# Designing a nanobody against ThiS

The target is the sulfur carrier protein ThiS from Victivallales.

Target sequence: MEILWNGVPREISGGITVAEFLAACGMKPEAVVVELNDEITGAEELCRRLNAGDRLNAFRIVAGG

Starting nanobody, numbered sequentially along the chain: QVQLQESGGGLVQAGGSLRLSCAASGQTSSIDHNGWFRQAPGKEREFVALIRVSTGKTYYADSVQGRFTISRDNAETTVYLQMNSLKPEDTAVYYCAAYVLVPESGGTYYDYWGQGTQVTVSS

Structure prediction before any mutation:
Amino acid sequence: MEILWNGVPREISGGITVAEFLAACGMKPEAVVVELNDEITGAEELCRRLNAGDRLNAFRIVAGG
Amino acid sequence: QVQLQESGGGLVQAGGSLRLSCAASGQTSSIDHNGWFRQAPGKEREFVALIRVSTGKTYYADSVQGRFTISRDNAETTVYLQMNSLKPEDTAVYYCAAYVLVPESGGTYYDYWGQGTQVTVSS
């Protein structure tokens, strides 16, 4: 299935959760702000499975840059 | 490249208001989102507010919802944080951020940060 990841089409395995996808990309959920389909995603939403056509963005929380 | 400079920080009494500004310069037309973050001494940097430039949609941390307002002047490329009903718990260094999407990079966001401005809320 296909999602938009940071504005770019990305193929993913079906049934994968938001948290699992972020981990596969090397991101810790506590180190980013997650926007899914125009909403900021809280901890409960990270267990949500991704669907085809979902729009997912992650914005780093950076200590020094 | 984007440069950010915060201003407007200072000392304010609990219950008071303060408005932070973040002036952006450089390749500012590429900014996709702007945000505000804060870091209190001995704590991790935390999310405060985010705005999507294309739609103007805003997002807030639960701790500031209803008290803080992020806005953006697109003509001036300046981002604001209006802080009302300030509490001592809001004391922190506030950082503005800009997130730039570079499509040819495979969808990587580049993040740019200001140097921070101190906000101190006294009881």

All structures and effects on binding described here come from computer predictions, not laboratory measurements.

## The CDR1 and CDR3 contacts

Q: The binder's His33 hydrogen-bonds to target Glu35 and packs against Phe59, while its Leu101 rests on target Asn6. Binder Asn34 and Thr108 make no lasting contact. How is H33R+N34D+L101Q+T108D predicted to compare with the starting design?

A: It probably outperforms it, and becomes the template, the design on which further mutants are built. Arg33 forms a salt bridge with Glu35 and still meets Phe59. Gln101 hydrogen-bonds to the Asn6 backbone, Asp108 grazes Asn6, and Asp34 stays out of contact. Binder Lys57 gains a salt bridge to target Glu39 and a hydrogen bond to the Asp38 backbone. Better polar pairing may explain the gain, though no single substitution can be credited.

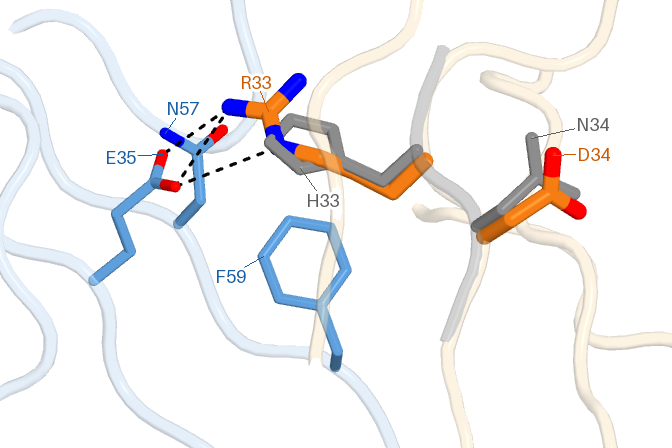
H33R and N34D near target Glu35, Asn57 and Phe59, with old side chains gray, new ones orange and target residues blue. These views use one predicted model apiece and draw its polar contacts as dashes; only those that persist from model to model count as bonds in the text.

Q: Binder Gly106 in CDR3 only brushes target Trp5 and Val8. In which direction, if any, does G106I move predicted binding?

A: Upward: predicted binding improves, and this mutant becomes the template. Ile106 makes just glancing contact with target Trp5 and Arg10, which does little to explain the gain. Replacing a flexible glycine may steady the loop.

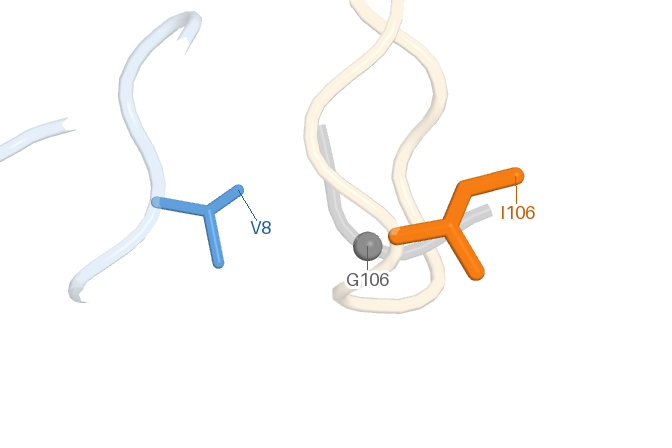
G106I beside target Val8.

Q: Binder Tyr99 in CDR3 lies against target Phe59 and hydrogen-bonds to the Arg60 backbone. True or false: Y99E weakens predicted binding?

A: True, and by a wide margin. The model cannot place the mutant on the target with confidence. Glutamate probably fails because it removes an aromatic partner for Phe59 and puts a charge beside that nonpolar ring.

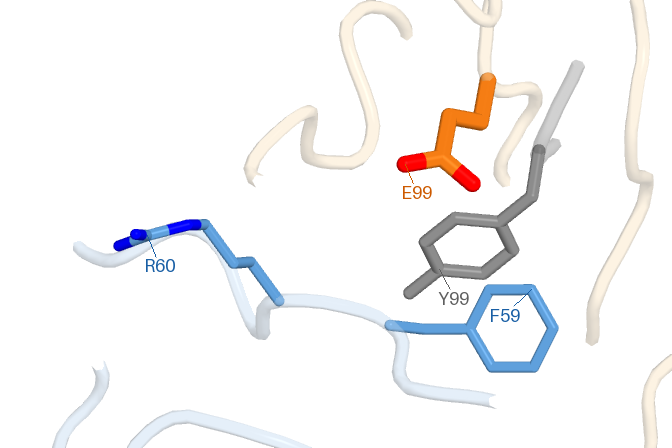
Y99E with target Phe59 and Arg60.

Q: Binder Arg33 pairs with target Glu35 and touches Phe59, and in the current template binder Asp108 forms a salt bridge with target Arg60. Does R33Y+D108T impair predicted binding?

A: Yes, it is predicted to be impaired. Tyr33 hydrogen-bonds to Glu35 and keeps the Phe59 contact, while Thr108 rests on target Met27. Both salt bridges are gone, and this mutant alone cannot show which matters more.

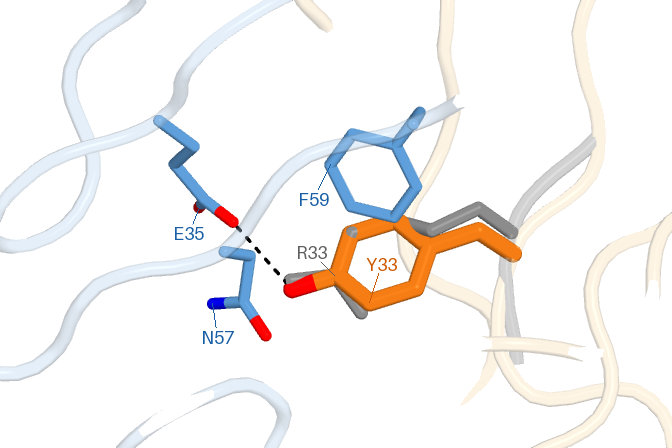
R33Y near target Glu35, Asn57 and Phe59.

Q: Binder Gln101 hydrogen-bonds to the backbone of target Asn6. Would you expect Q101L to make a better or a worse binder?

A: A worse one, by prediction. Leu101 hardly reaches Asn6, and its hydrocarbon side chain cannot replace the hydrogen bond. This reversal suggests that glutamine contributed to the first mutant's gain.

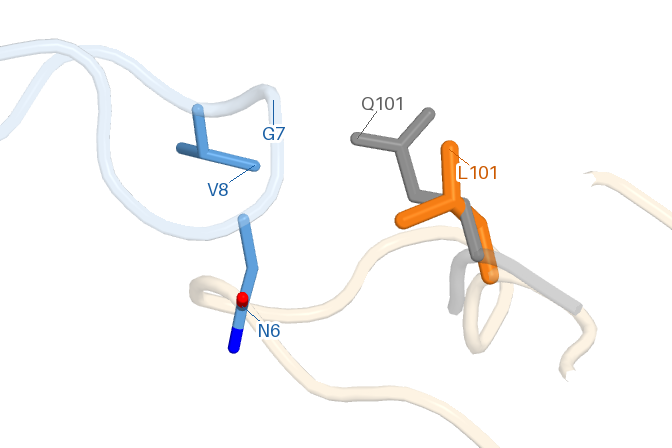
Q101L beside target Asn6, Gly7 and Val8.

## Around the target's Glu35 and Asp38

Q: Binder Arg52 in CDR2 forms a salt bridge with target Asp38. How is R52H predicted to compare with the template?

A: It probably matches the template, which is retained. His52 has no persistent contact with the target, so the bridge appears dispensable. Charge pairs exposed to water often contribute little, which may be the case here.

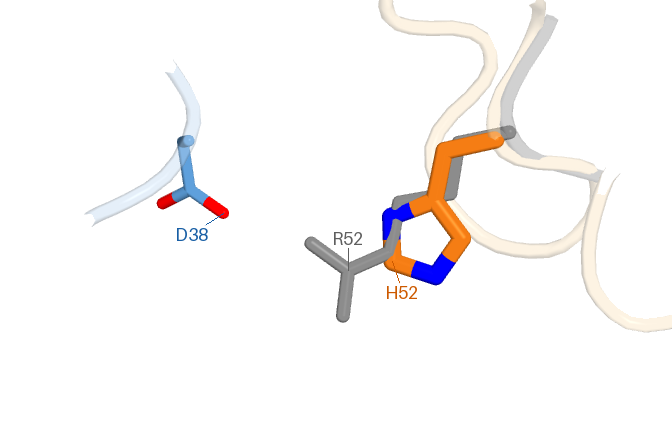
R52H near target Asp38.

Q: Binder Arg33 bridges to target Glu35 and lies against Phe59. Which way, if at all, does R33Y alone shift predicted binding?

A: There is no clear predicted shift, and the template stays. Tyr33 packs against both residues and hydrogen-bonds to Glu35, apparently an adequate replacement, even though binder Asp111 loses its bridge to target Arg60. This points to D108T as the likely cost in R33Y+D108T.

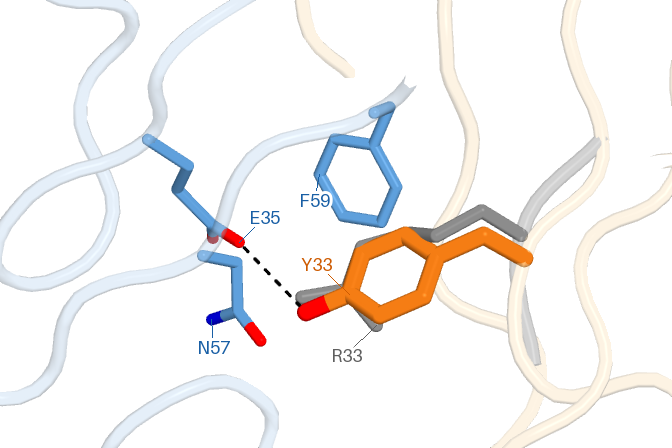
R33Y with target Glu35, Asn57 and Phe59.

## The CDR3 loop and its neighbors

Q: The backbone of binder Gly107 hydrogen-bonds to target Trp5 and Asn6. True or false: G107F gives a weaker predicted binder?

A: True, it is predicted to be weaker. Phe107 gains packing against target Val8 and keeps the Asn6 bond, but loses the one to Trp5. Glycine probably allows a close backbone approach that a bulky side chain disturbs.

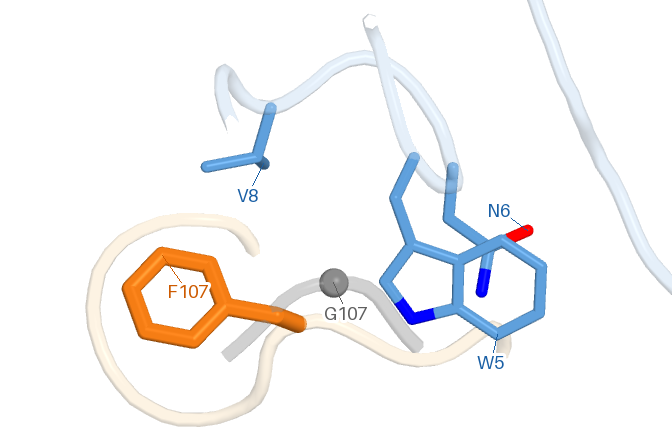
G107F beside target Trp5, Asn6 and Val8.

Q: Binder Arg33 contacts target Glu35 and Phe59, binder Tyr99 contacts Phe59 and Arg60, and binder Gln101 and Gly107 bond to the target around Asn6. Does R33P+Y99Q+Q101N+G107Q impair predicted binding?

A: Yes, severely, and no reliable binding pose emerges. Loss of the Tyr99 ring is a plausible cause, given Y99E, but proline may also distort CDR1, and the effects cannot be separated.

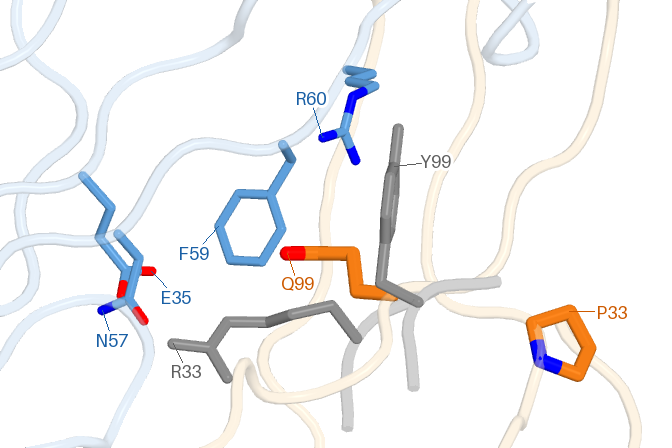
Y99Q and R33P, overlaid on the template's pose, with target Glu35, Asn57, Phe59 and Arg60.

Q: Binder Tyr59 in CDR2 hydrogen-bonds to target Glu35 and rests on Asp38 and Ile40. Is Y59K expected to yield a better or a worse binder?

A: A worse binder is predicted. Lys59 forms a salt bridge with Glu35 and lies along target Asp38, Glu39 and Ile40, yet this does not pay off. The cost of partly shielding its charge from water near Ile40 may outweigh the new bridge.

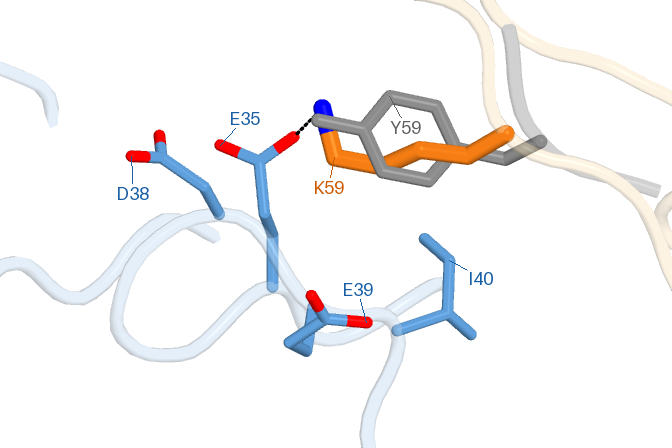
Y59K among target Glu35, Asp38, Glu39 and Ile40.

Q: Binder Tyr109 in CDR3 packs against target Asn6, Asn57 and Phe59, hydrogen-bonds to Asn57, and bonds to Arg60 through its own backbone. How should Y109S fare against the template?

A: It is predicted to underperform badly. Ser109 holds no steady contact, and the bridge from binder Asp108 to Arg60 disappears, as does binder Phe47's packing on target Ile40. Serine has a hydroxyl but probably lacks the reach and surface to fill this site.

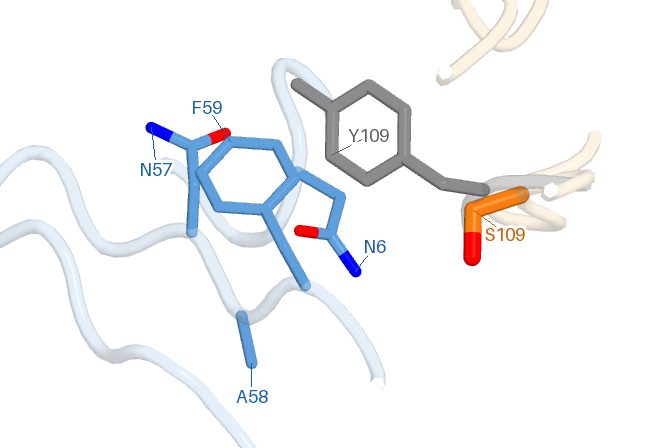
Y109S with target Asn6, Asn57, Ala58 and Phe59.

## CDR2 and CDR3 along the target's strands

Q: Binder Thr58 has no lasting target contact, while its neighbor Tyr59 touches target Glu35, Asp38 and Ile40. In which direction, if any, does T58A+Y59L move predicted binding?

A: Upward: predicted binding improves, and this mutant becomes the template. Ala58 remains out of contact, while Leu59 packs across target Glu35, Asp38, Glu39 and Ile40 without the old hydrogen bond. Leucine may suit Ile40 and the carbon portions of the acidic side chains, though a contribution from T58A cannot be excluded. Binder Lys57 loses its bond to the Asp38 backbone, as it also does with Y59K, so that bond seems unnecessary.

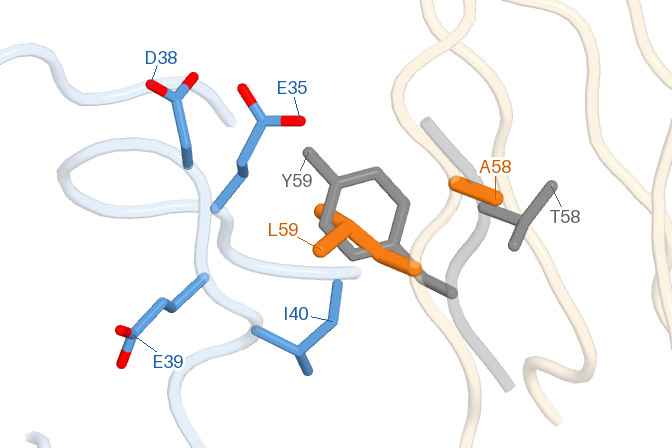
Y59L and T58A near target Glu35, Asp38, Glu39 and Ile40.

Q: Binder Tyr109 spans target Asn6, Asn57, Phe59 and Arg60. Binder Asp111 forms a salt bridge with Arg60 and hydrogen-bonds to the target's Gly64 backbone. True or false: Y109F+D111K weakens predicted binding?

A: True, drastically, and the model finds no trustworthy arrangement of the complex. Phenylalanine lacks the hydroxyl for bonding to Asn57, and lysine would bring a positive charge near Arg60. Either or both could be responsible.

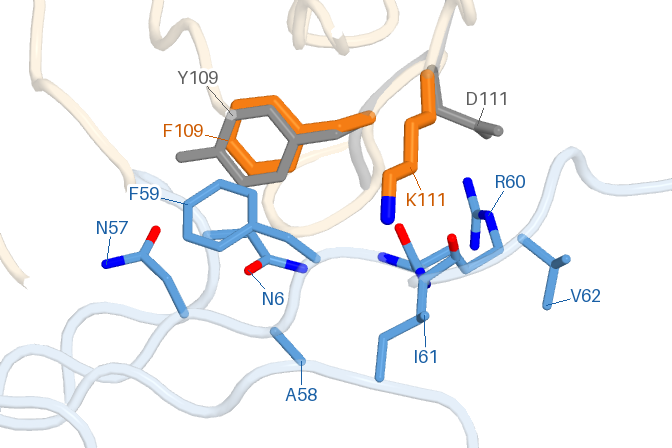
Y109F and D111K, overlaid on the template's pose, with target Asn6, Asn57, Phe59 and Arg60.

Q: Binder Arg33 bridges to target Glu35 and, like binder Leu50, touches Phe59. Binder Leu59 covers the target's acidic patch and Ile40, and binder Ile106 skims target Trp5, Val8 and Arg10. Does R33N+L50I+L59I+I106T impair predicted binding?

A: Yes, the predicted loss is large. Asn33 and Ile50 still touch Phe59, and Thr106 skims the same residues as before. However, Asn33 misses Glu35, Ile59 misses Glu39, and binder Tyr109 stops packing against target Asn57. Several small misfits may add up, despite a new bridge from binder Arg52 to Glu35.

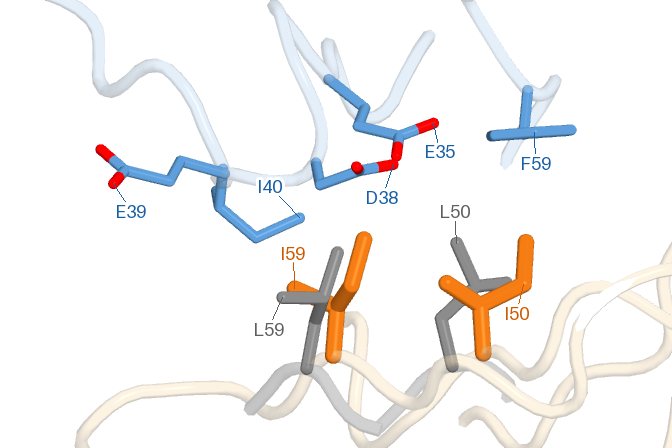
L59I and L50I with target Glu35, Asp38, Glu39, Ile40 and Phe59.

Q: Binder Tyr109 sits against target Asn6, Asn57 and Phe59, and binder Asp111 binds target Arg60 and Gly64. Would you expect Y109A+D111W to make a better or a worse binder?

A: A far worse one, by prediction, with no dependable pose. Alanine removes the ring, as serine did, which may be enough. Tryptophan also replaces a charge partner for Arg60 with bulk.

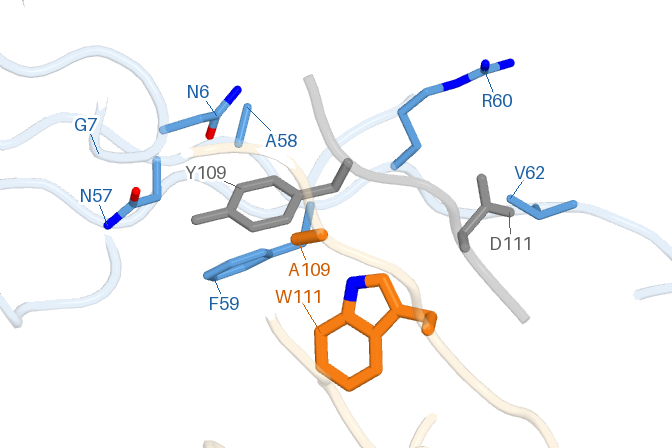
Y109A and D111W near target Asn6, Asn57, Phe59, Arg60 and Val62.

Q: Binder Arg33 pairs with target Glu35, binder Asp108 and Asp111 both pair with target Arg60, and binder Tyr109 bonds to target Asn57. How is R33I+D108N+Y109L+D111L predicted to compare with the template?

A: It probably falls far short, and its placement on the target is uncertain. The substitutions remove the charges behind these salt bridges along with the tyrosine ring. Nonpolar bulk seems a poor replacement, although blame cannot be divided.

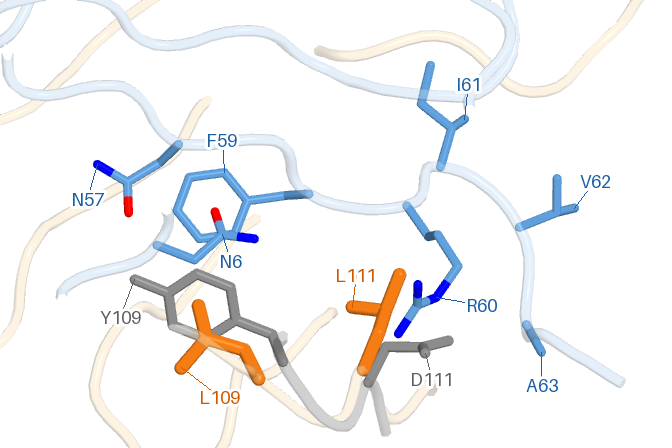
Y109L and D111L, overlaid on the template's pose, with target Asn6, Asn57, Phe59 and Arg60.

Q: Binder Arg52 still forms its salt bridge with target Asp38. Which way, if at all, does R52W shift predicted binding?

A: Sharply downward, and the model settles on no convincing pose. Histidine gives up the same bridge at no evident cost, so the likelier problem is that tryptophan's large, rigid side chain does not fit.

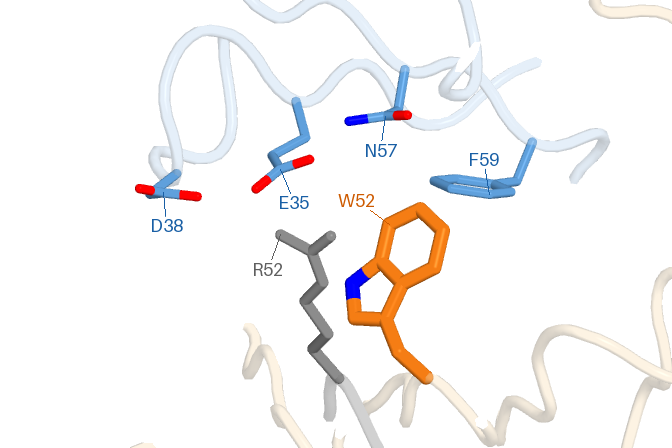
R52W near target Glu35, Asp38, Asn57 and Phe59.

## CDR3 at the target's Asn6, Asn57 and Arg60

Q: Binder Asp108 bridges to target Arg60, and the backbone of binder Tyr109 bonds to the same residue while its ring meets Asn6, Asn57 and Phe59. True or false: D108P+Y109H weakens predicted binding?

A: True, it is predicted to be much weaker. His109 keeps the ring contacts and a hydrogen bond to Asn57, but loses the backbone bond to Arg60. Pro108 merely packs against target Met27 and Arg60. The backbone bond to target Trp5 moves from binder Gly107 to Ile106, suggesting a shifted loop with a poorer hold on Arg60.

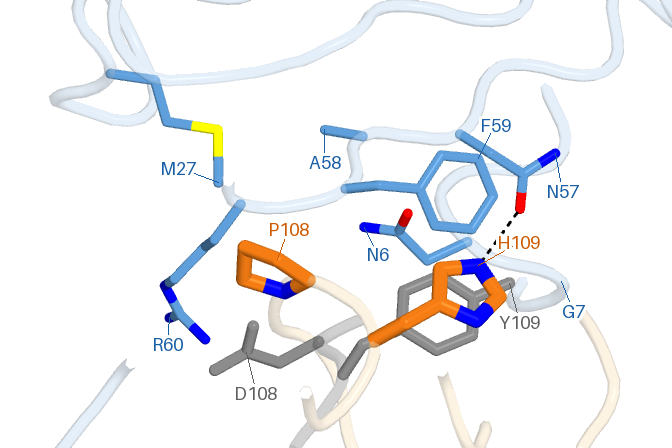
D108P and Y109H with target Asn6, Met27, Asn57, Phe59 and Arg60.

Q: Binder Gln101 hydrogen-bonds to the backbone of target Asn6, and binder Tyr109 hydrogen-bonds to target Asn57 while packing against Asn6 and Phe59. Does Q101L+Y109F impair predicted binding?

A: Yes, it is predicted to be impaired, and the template stays. Leu101 only grazes Asn6. Phe109 retains Asn6, Phe59 and the backbone bond to Arg60, but loses Asn57. Q101L is unfavorable by itself, so the hydroxyl's value remains unclear. The drop is milder than with Y109F+D111K, which suggests that D111K contributed substantially there.

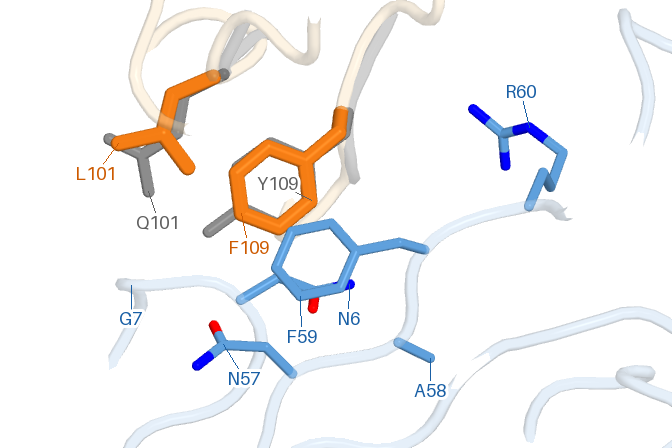
Y109F and Q101L near target Asn6, Asn57, Phe59 and Arg60.

## What ThiS wants from a binder

The best design carries H33R+N34D+T58A+Y59L+L101Q+G106I+T108D. Its interface is modelled with confidence, and it is predicted to bind far better than the starting nanobody.

Final sequence: QVQLQESGGGLVQAGGSLRLSCAASGQTSSIDRDGWFRQAPGKEREFVALIRVSTGKALYADSVQGRFTISRDNAETTVYLQMNSLKPEDTAVYYCAAYVQVPESIGDYYDYWGQGTQVTVSS

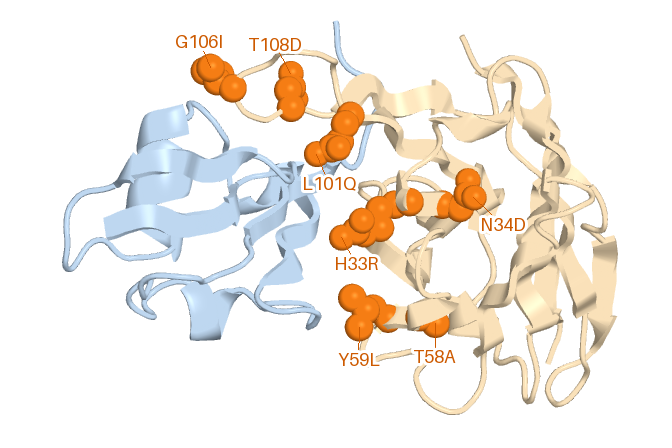
The final complex, with the target pale blue, the binder pale orange and side chains that differ from the start as orange spheres.

The predictions favor aromatic contact with target Phe59, supplied by binder Tyr99 and Tyr109. Every mutant that replaces either tyrosine fares worse, and Y99E and Y109S each do great damage alone. Near target Arg60, they favor acidic side chains at binder positions 108 and 111, although the evidence comes from combined substitutions. Along the target's Trp5 and Asn6, they favor a hydrogen-bonding glutamine at binder position 101, glycine at 107 and isoleucine over glycine at 106.

Target Glu35 is served about equally by arginine or tyrosine at binder position 33. The neighboring acidic patch does not simply reward positive charge: leucine at binder position 59, together with Ala58, is preferred, and position 52 accepts histidine in place of arginine. The binder's framework residues Phe37, Arg45, Phe47 and Trp113 cover the nonpolar surface around target Val33, Ile40, Ile61 and Val62, but their importance is untested.

On the binder, the predictions argue against removing the rings at 99 and 109, bulky aromatics at 52 or 107, lysine at 59, leucine at 101, and a positive charge at 111 facing target Arg60.